# A nanobody against a Spiribacter restriction endonuclease

The target is a restriction endonuclease, a DNA-cutting enzyme, from Spiribacter; the sequence may be just one domain of it.

Target sequence: MTLNQFIRAVKRMYRAYNKMQHQWRVMQTEKHETGEDFEHWVAAQLRKHGWATKVTPARGDNGIDVIAKKNGRVAGIQCKRYTAKVGNKPVQEILAAQAFHELDILAVVTTVGYTPSARELASRTGVMLLLDTQLSRL

Starting nanobody: QVQLVQSGGGLVQAGGSLRLSCAASVRIALNAILGWYRQAPGKQRELVADIINGRSTNYADSGKGRFTISRDNAKNTVYLQMNRLKPEDTAVYYCHAVSYTGEDDEAWGQGTQVTVSS

Co-folded model of the target and the binder:
């Protein structure tokens, strides 16, 4: 290896490192930039874990943002990108949406967390509560 | 803190039946997935059956058509009815619960031996 070859290799490694650091920062800040971006991100994560997914038009599916199918089960998922903990309303919305769909799984996915009242309502009605970091558990 | 206590295992002749029970120490939420796994000597633990919302059931091929999972919400109990048992069904059976509360919560029963003799 010549000195020039070594210098080019070091420069290439440095550029790759900087690119990875930049991409990591972009991923951290743009992960959930909008509600629509969050729905597509959730669908992509579920596909990584073996689900067939469809992101739905907001008006067309009565409060279901993502429909997912795996192992003969159908999940209806409402995605909420909030800056505060999710309350009862999204739980009530996904419950109402089941009237229009044959669902085995009713779920809410958020980035922040859930209030105690949302957890109690979900536990009594069969709605699954997830954080965005827990999609592999679905 | 949820504890799952199992009963109903034992020794049975091939072709026989057993009903496994798994009782929870506290109310099992409707948004939980309840299931049964089994582990034979030298093998990995494998799913046998699970149930969601008291109605959506899933069965591994090894027990399909012979095993039935059910849930009694009033008794906080999940059951596995096993019919037409075969020697290959010999294993330790574990009940399992996963709660979807936005905070990970998972529990396993203590295990019960099922032995099926020829």
């Amino acid at each position: 290896m010549t000195l020039n070859q070594f210098i080019r290799a070091v420069k290439r490694m440095y550029r790759a490192y900087n690119k990875m650091q930049h991409q990591w920062r972009v991923m951290q800040t743009e992960k959930h930039e909008t509600g629509e971006d969050f729905e597509h991100w959730v669908a992509a994560q579920l596909r990584k874990h073996g689900w067939a997914t469809k992101v739905t038009p907001a008006r067309g599916d009565n409060g279901i943002d993502v429909i997912a199918k795996k192992n003969g089960r159908v999940a209806g998922i409402q995605c909420k990108r909030y800056t505060a903990k999710v309350g009862n309303k999204p739980v009530q919305e996904i419950l109402a949406a089941q009237a229009f769909h044959e669902l085995d799984i009713l779920a809410v996915v958020t980035t922040v967390g859930y209030t105690p009242s949302a957890r109690e309502l979900a536990s009594r009605t069969g709605v699954m509560l997830l954080l965005d970091t827990q999609l592999s558990r679905l | 803190q949820v504890q799952l206590v199992q009963s109903g295992g034992g020794l049975v002749q091939a072709g026989g039946s057993l009903r496994l029970s798994c009782a929870a120490s506290v109310r099992i939420a409707l948004n939980a997935i309840l299931g049964w796994y089994r582990q034979a000597p030298g093998k990995q633990r494998e799913l046998v059956a699970d149930i969601i919302n008291g109605r959506s059931t899933n069965y591994a091929d090894s027990g399909k058509g012979r095993f039935t999972i059910s849930r009694d919400n009033a008794k906080n109990t999940v059951y596995l009815q096993m019919n037409r048992l075969k020697p290959e069904d010999t294993a330790v059976y574990y009940c399992h619960a996963v709660s979807y509360t936005g905070e990970d919560d998972e529990a396993w029963g203590q295990g019960t031996q099922v032995t099926v003799s020829s």

The site on the target includes strand residues Arg73, Ile105 and Met128 to Leu131, helix residues Arg119, Ala122 to Thr125 and Arg137, and loop residues such as Asp104, Gly126, Val127 and Leu138. The binder approaches it with its loops CDR1, CDR2 and CDR3. Numbering runs sequentially along each chain, not by an antibody scheme, and residues belong to the binder unless assigned to the target.

Every structure and effect on binding here is a model's presumably sensible guess, and none has been measured. Each candidate is built on and compared with the reference, the best design so far.

## The three loops and the target's strands

What does Thr57Leu do in CDR2?

Prediction: The swap is tolerated, with about the same rank, and the starting design remains the reference. Threonine and leucine both only graze the target's Arg73, so the larger, greasier side chain finds nothing new to hold.

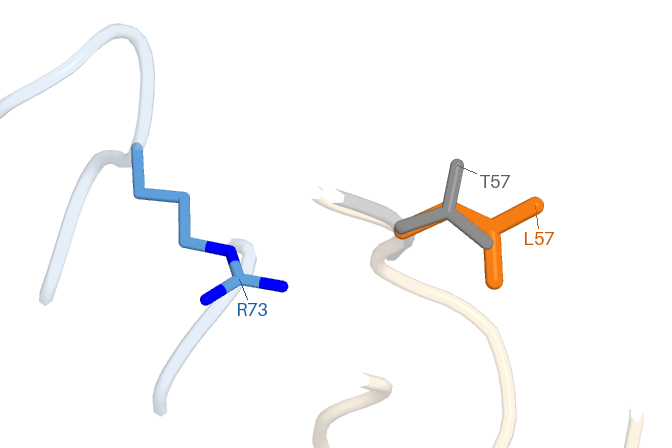
Thr57Leu near the target's Arg73, with the old side chain gray, the new one orange and target residues blue. In every panel, a dashed line is a polar contact in that particular model; some don't hold up in repeat predictions, and the text doesn't count them.

How do Val98Leu and Tyr100Phe fare together in CDR3?

Prediction: This candidate ranks higher and becomes the reference. Leu98 rests against the target's Arg137, which the shorter valine hardly reaches. Phe100 keeps tyrosine's packing against the target's Met128, Leu130 and Arg137 and its backbone hydrogen bond with Leu129. It gives up a hydrogen bond to the backbone of target Arg137 but adds contact with target Leu138. Better nonpolar packing plausibly outweighs that loss, though neither swap can be credited alone.

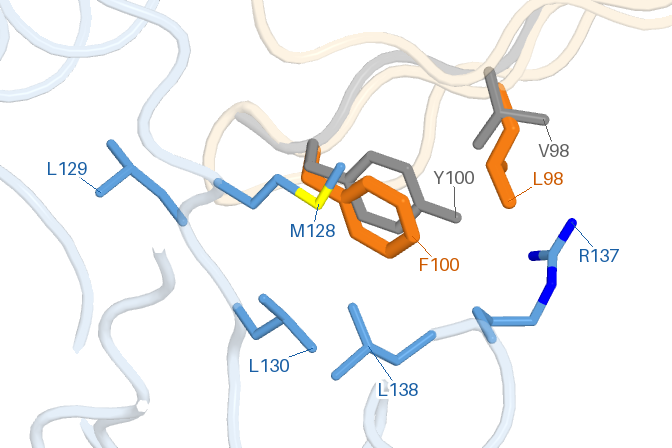
Tyr100Phe and Val98Leu with the target's Met128, Leu129, Leu130, Arg137 and Leu138.

What about Asn31Lys in CDR1 with Thr101Pro in CDR3?

Prediction: The pair is predicted to be severely damaging, and no reliable placement of the binder emerges. In the reference, Asn31 lies against the target's Gly126, Val127 and Met128 and hydrogen-bonds to the Val127 backbone, while Thr101 only brushes the target's Arg119 and Leu129. Lysine may be too long for asparagine's place, or proline may distort the neighbouring backbone pairing.

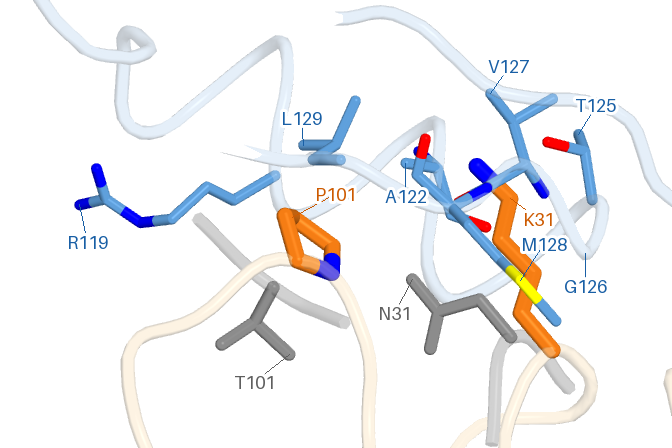
Asn31Lys and Thr101Pro laid onto the earlier pose, near the target's Arg119, Ala122 and Thr125 to Leu129.

Suppose Arg55Asn in CDR2 accompanies Phe100Tyr?

Prediction: The candidate ranks lower and is dropped. Position 55 has no lasting target contact with either residue. Tyr100 keeps the ring's packing and regains the hydrogen bond to the backbone of target Arg137, while Glu106 loses a salt bridge to that arginine. An added hydrogen bond is therefore no guarantee of improvement, although either swap could be responsible.

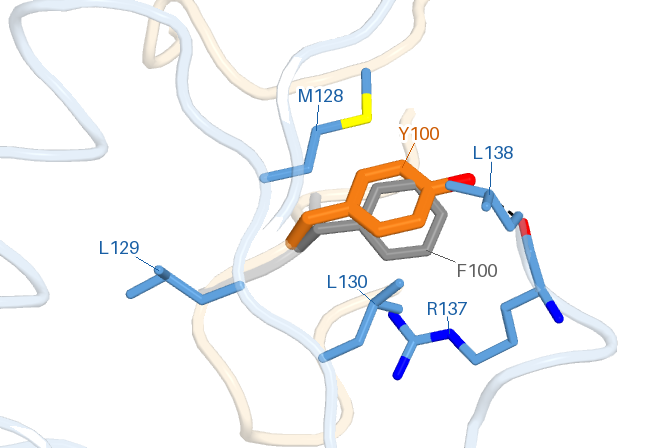
Phe100Tyr with the target's Met128, Leu129, Leu130, Arg137 and Leu138.

## CDR1 and its neighbouring loops

Where do Ala29Val and Ile33Arg, both in CDR1, take the design?

Prediction: Together they are predicted to be advantageous, and this candidate becomes the reference. Val29, like alanine, sits against the target's Ser123. Position 33 trades isoleucine's packing on target Met128 for a hydrogen bond to the backbone of target Arg137, which suits arginine's long reach and donor groups.

Leu30 gains contact with the target's Gly126, and Asn31 with its Ala122. Some polar links go: Ser56 to target Asp104, binder Asp104 to target Gln134, and Glu106 to target Arg137. The gain belongs to the pair.

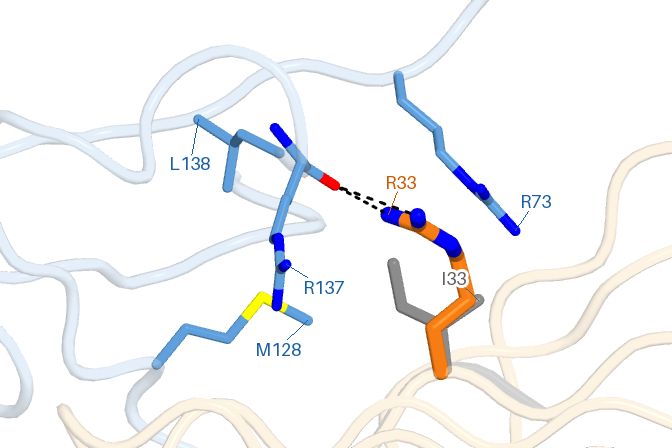
Ile33Arg with the target's Arg73, Met128, Arg137 and Leu138.

What follows from Arg33Asn together with Asp50Lys in CDR2?

Prediction: This candidate ranks far lower. The shorter Asn33 only skims the target's Arg137 and makes no hydrogen bond to it. Lys50 loses aspartate's salt bridge with target Arg73, and a positive side chain is a poor partner for arginine. Ile52 also leaves the target's Met128, and Ser56 loses its backbone hydrogen bond to target Arg73.

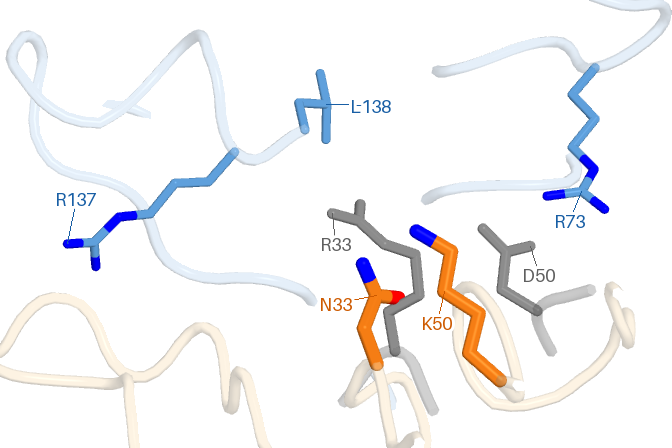
Arg33Asn and Asp50Lys with the target's Arg73, Arg137 and Leu138.

And Arg55Gly alone, in CDR2?

Prediction: It ranks higher, giving a new reference. Neither residue holds a stable contact with the target, so direct contacts do not explain the gain. Elsewhere, Ile52 now meets the target's Asp104, and Leu30 exchanges the target's Gly126 for its Arg124. Glycine's flexible backbone may let CDR2 settle differently.

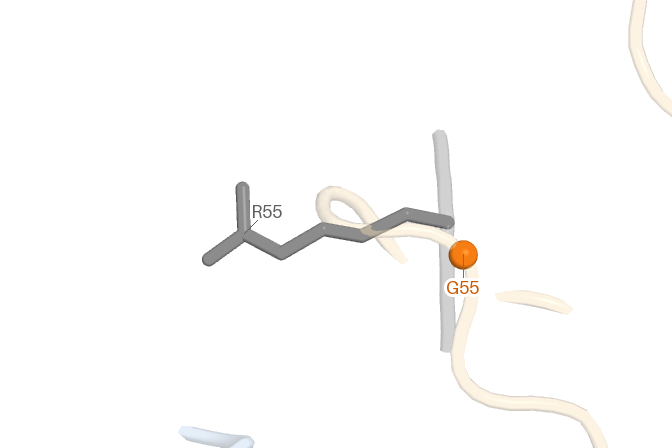
Arg55Gly, with no target residue close enough to be drawn.

What if Asn31Tyr and the CDR3 swap Asp104Tyr bring in aromatic rings?

Prediction: The combination is predicted to be highly damaging. Asn31's packing and its hydrogen bond to the backbone of target Val127 vanish, as does the salt bridge from binder Asp104 to target Arg137. Neither tyrosine finds a steady partner. The binder shifts, and Val29 and Leu30 lose their hold on the target's Ser123. A ring may be too bulky at position 31, though that swap is not tested alone.

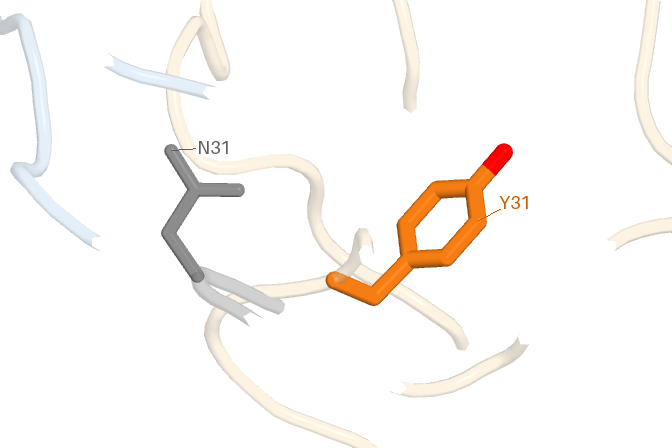
Asn31Tyr with the old binder laid onto the new pose, and no target residue close enough to be drawn.

How does Leu30Asn in CDR1 fare with Asp104Ser?

Prediction: The rank is essentially unchanged, and the reference stays. Asn30 keeps the backbone hydrogen bond with target Ser123, gives up packing on target Thr125 and adds a hydrogen bond to the backbone of target Arg124. Ser104 cannot form aspartate's salt bridge with target Arg137, but Glu106 makes one instead. Neighbouring acids may be able to cover for each other here.

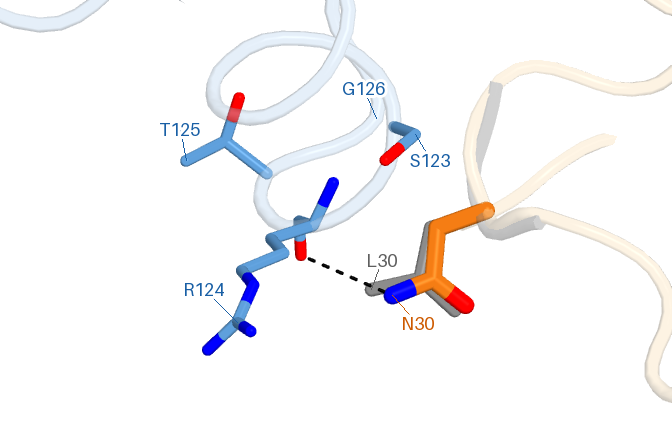
Leu30Asn with the target's Ser123, Arg124, Thr125 and Gly126.

## CDR2 and CDR3, around the target's Arg73 and Leu129

What comes of Asn58Asp in CDR2 with Gly102Arg in CDR3?

Prediction: The candidate ranks much lower, with no trustworthy binding pose. Asn58 is only in glancing contact with the target's Asn71 and Arg73, whereas Gly102 pairs backbone to backbone with its Leu129. A long, charged side chain could crowd that pairing, but Asp58 cannot be ruled out as the cause.

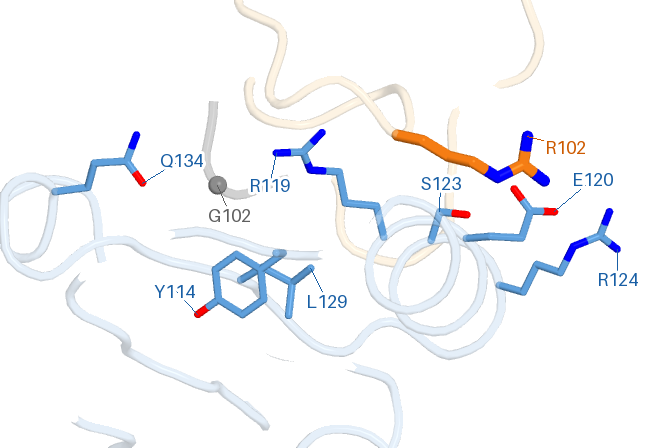
Gly102Arg laid onto the earlier pose, among target residues including Tyr114, Arg119, Leu129 and Gln134.

What does Asp50Gln do by itself?

Prediction: The swap is predicted to be strongly damaging. Neutral glutamine loses the salt bridge with the target's Arg73 and makes no stable contact in its place. Asn31 also comes away from the target's Ala122 and Met128, and Ile52 from its Asp104. With lysine losing the same bridge, the likely lesson is that position 50 needs its negative charge.

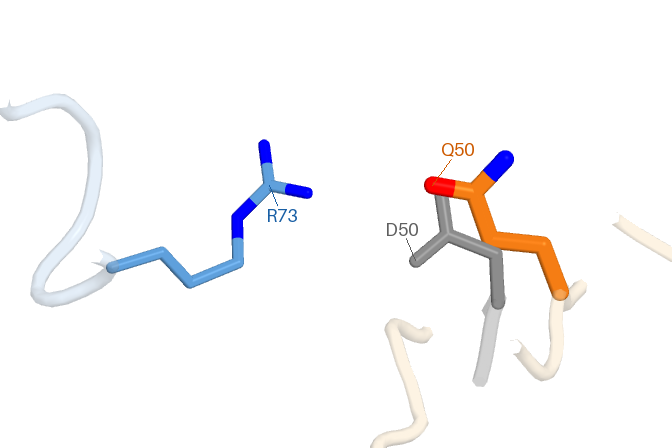
Asp50Gln with the target's Arg73.

How about Asn53His in CDR2 with Phe100Trp?

Prediction: The pair ranks lower. His53 hydrogen-bonds to the backbone of target Thr125 and leans on target Gly126, both of which asparagine scarcely touches in the reference. Trp100 keeps all of phenylalanine's partners, and Glu106 replaces binder Asp104 in bridging to target Arg137. These contacts do not account for the decline; the larger ring may fit less well.

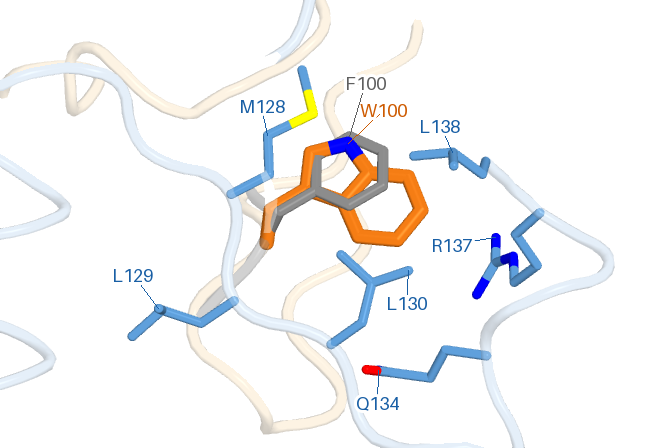
Phe100Trp with the target's Met128, Leu129, Leu130, Gln134, Arg137 and Leu138.

Where does Arg33Pro with Phe100Arg land?

Prediction: It ranks far below the reference, and the binder cannot be placed with confidence. Proline cannot supply Arg33's hydrogen bond to the backbone of target Arg137. Arg100 would put a positive charge where phenylalanine lies on the target's nonpolar Met128, Leu130 and Leu138, close to its Arg137. Either change could be enough.

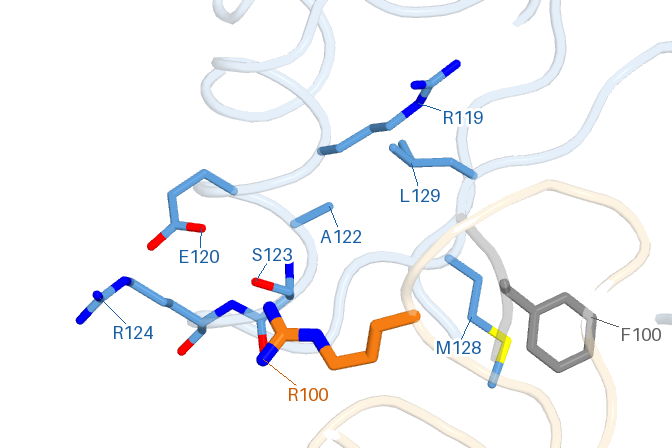
Phe100Arg laid onto the earlier pose, near target residues including Arg119, Ser123, Met128 and Leu129.

What happens with Ser56Asp in CDR2 and Phe100His?

Prediction: These swaps are predicted to be very damaging. Ser56 hydrogen-bonds to the target's Arg73 and rests against its Asp104. Asp56 gains a salt bridge with the former but brings a like charge close to the latter. His100 keeps the backbone pairing with target Leu129 and hydrogen-bonds to the backbone of target Arg137, but packs only against target Met128. Repulsion and reduced nonpolar contact may both contribute.

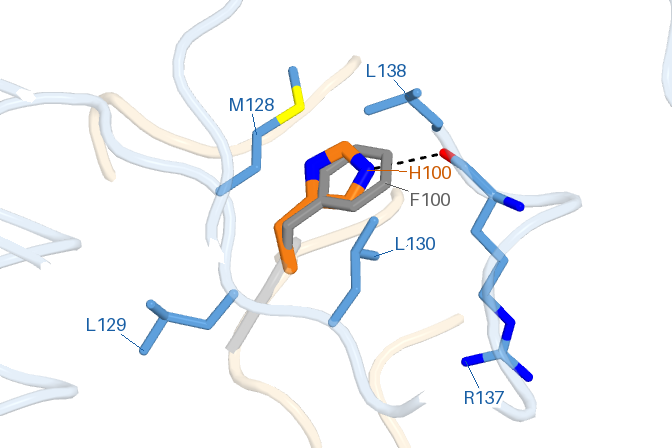
Phe100His with the target's Met128, Leu129, Leu130, Arg137 and Leu138.

## The target's helices and the strands beside them

How does the design respond to Val29Ala and Leu98Met?

Prediction: Both together are tolerated, ranking about level with the reference, which is retained. Ala29 still meets the target's Ser123, and Met98 lies against its Arg137 as leucine does. These positions seem to allow some choice among nonpolar side chains. The result also hints that Arg33 matters more than Val29 in their earlier joint gain.

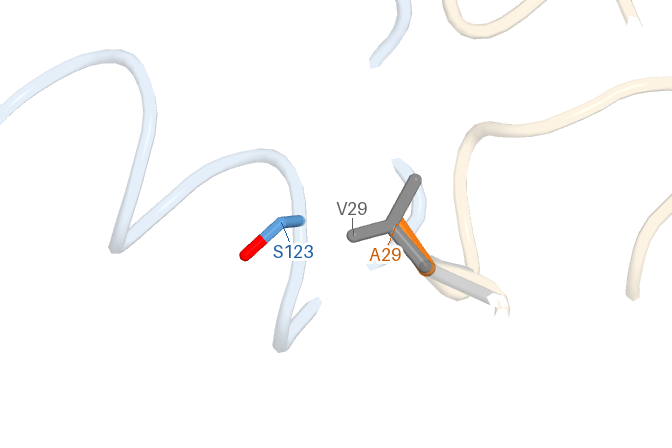
Val29Ala with the target's Ser123.

What do Arg33Gly and Thr57Val amount to?

Prediction: The candidate ranks far lower. Gly33 has no side chain to reach the backbone of target Arg137, and Leu30 loses its packing against the target's Arg124 and Thr125. Val57 only brushes target Arg73, as threonine does. Since leucine is tolerated at position 57, losing Arg33 is the likelier cause.

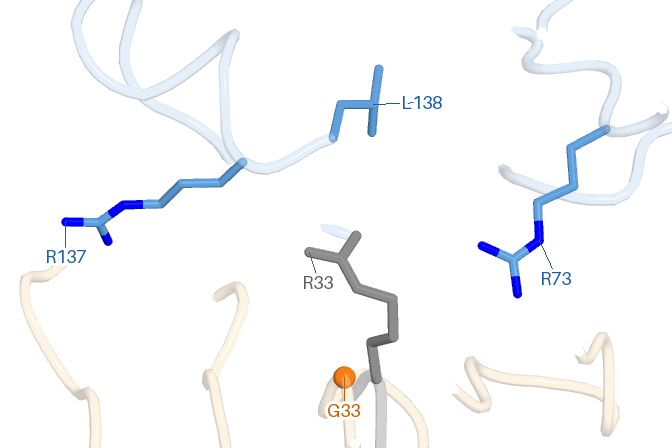
Arg33Gly with the target's Arg73, Arg137 and Leu138.

What is the effect of Ile52Asn alone, in CDR2?

Prediction: This swap is predicted to be severely damaging. Ile52 nestles among the target's Arg73, Asp104, Ile105 and Met128, whereas Asn52 leaves them and just grazes its Arg137 and Leu138. The Asp50 salt bridge and Ser56 backbone hydrogen bond to target Arg73 disappear too. Isoleucine's nonpolar bulk probably holds CDR2 where those polar links can form.

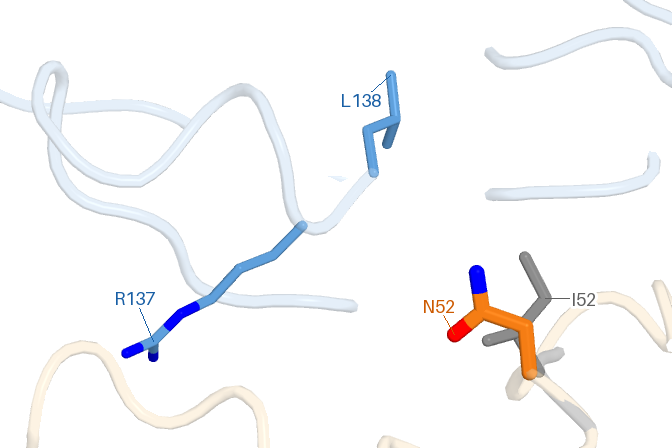
Ile52Asn with the old binder laid onto the new pose, near the target's Arg137 and Leu138.

What does Gly102Ala do in CDR3?

Prediction: It is tolerated, with no appreciable change in rank, and the reference stands. Ala102 preserves the backbone hydrogen bond with target Leu129, and its methyl group adds packing against the target's Tyr114, Leu129, Leu130 and Leu131. There appears to be room for a small side chain, but the extra contact brings no clear benefit.

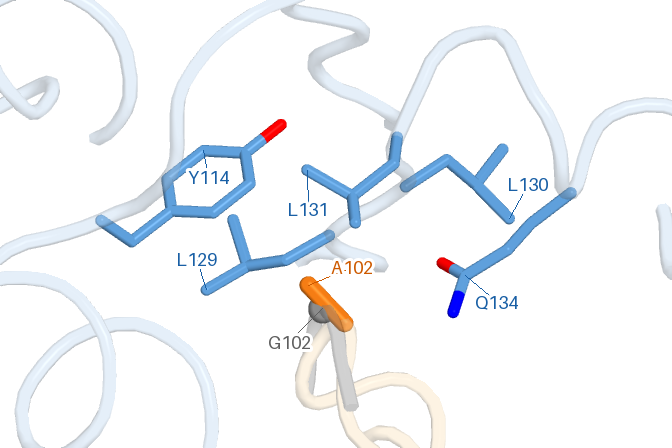
Gly102Ala with the target's Tyr114, Leu129, Leu130, Leu131 and Gln134.

## The whole interface

The best design carries Ala29Val, Ile33Arg, Arg55Gly, Val98Leu and Tyr100Phe. It ranks far higher than the start, and its interface is predicted with confidence.

Final sequence: QVQLVQSGGGLVQAGGSLRLSCAASVRIVLNARLGWYRQAPGKQRELVADIINGGSTNYADSGKGRFTISRDNAKNTVYLQMNRLKPEDTAVYYCHALSFTGEDDEAWGQGTQVTVSS

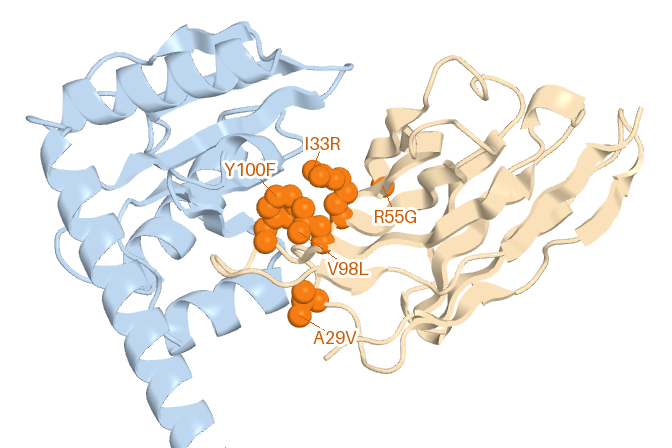
The final complex, with the target pale blue, the binder pale orange and side chains that differ from the start as orange spheres.

The predictions favor a binder that covers the nonpolar surface around the target's Met128 from both CDR2 and CDR3, with isoleucine at 52 and phenylalanine at 100. They favor an acid at 50 facing target Arg73, a claim that, like the one for Ile52, rests on a single-swap comparison. Glycine at 55 also helps by itself, apparently indirectly.

Backbone hydrogen bonds complete the predicted interface: Leu30 with target Ser123, Asn31 to target Val127, Arg33 to target Arg137, and positions 100 and 102 with target Leu129. Paired swaps suggest keeping a compact polar residue at 31, arginine at 33, neutral serine at 56 and leucine or methionine at 98. Glycine or alanine suits 102, while 29, 30, 57 and 104 allow some variation.

The predictions argue most clearly against removing the charge at 50 or making 52 polar. With less certainty, they also disfavor bulk at 31 or 102, a short side chain at 33, proline at 101, an acid beside the target's Asp104, and a more polar or larger replacement for Phe100.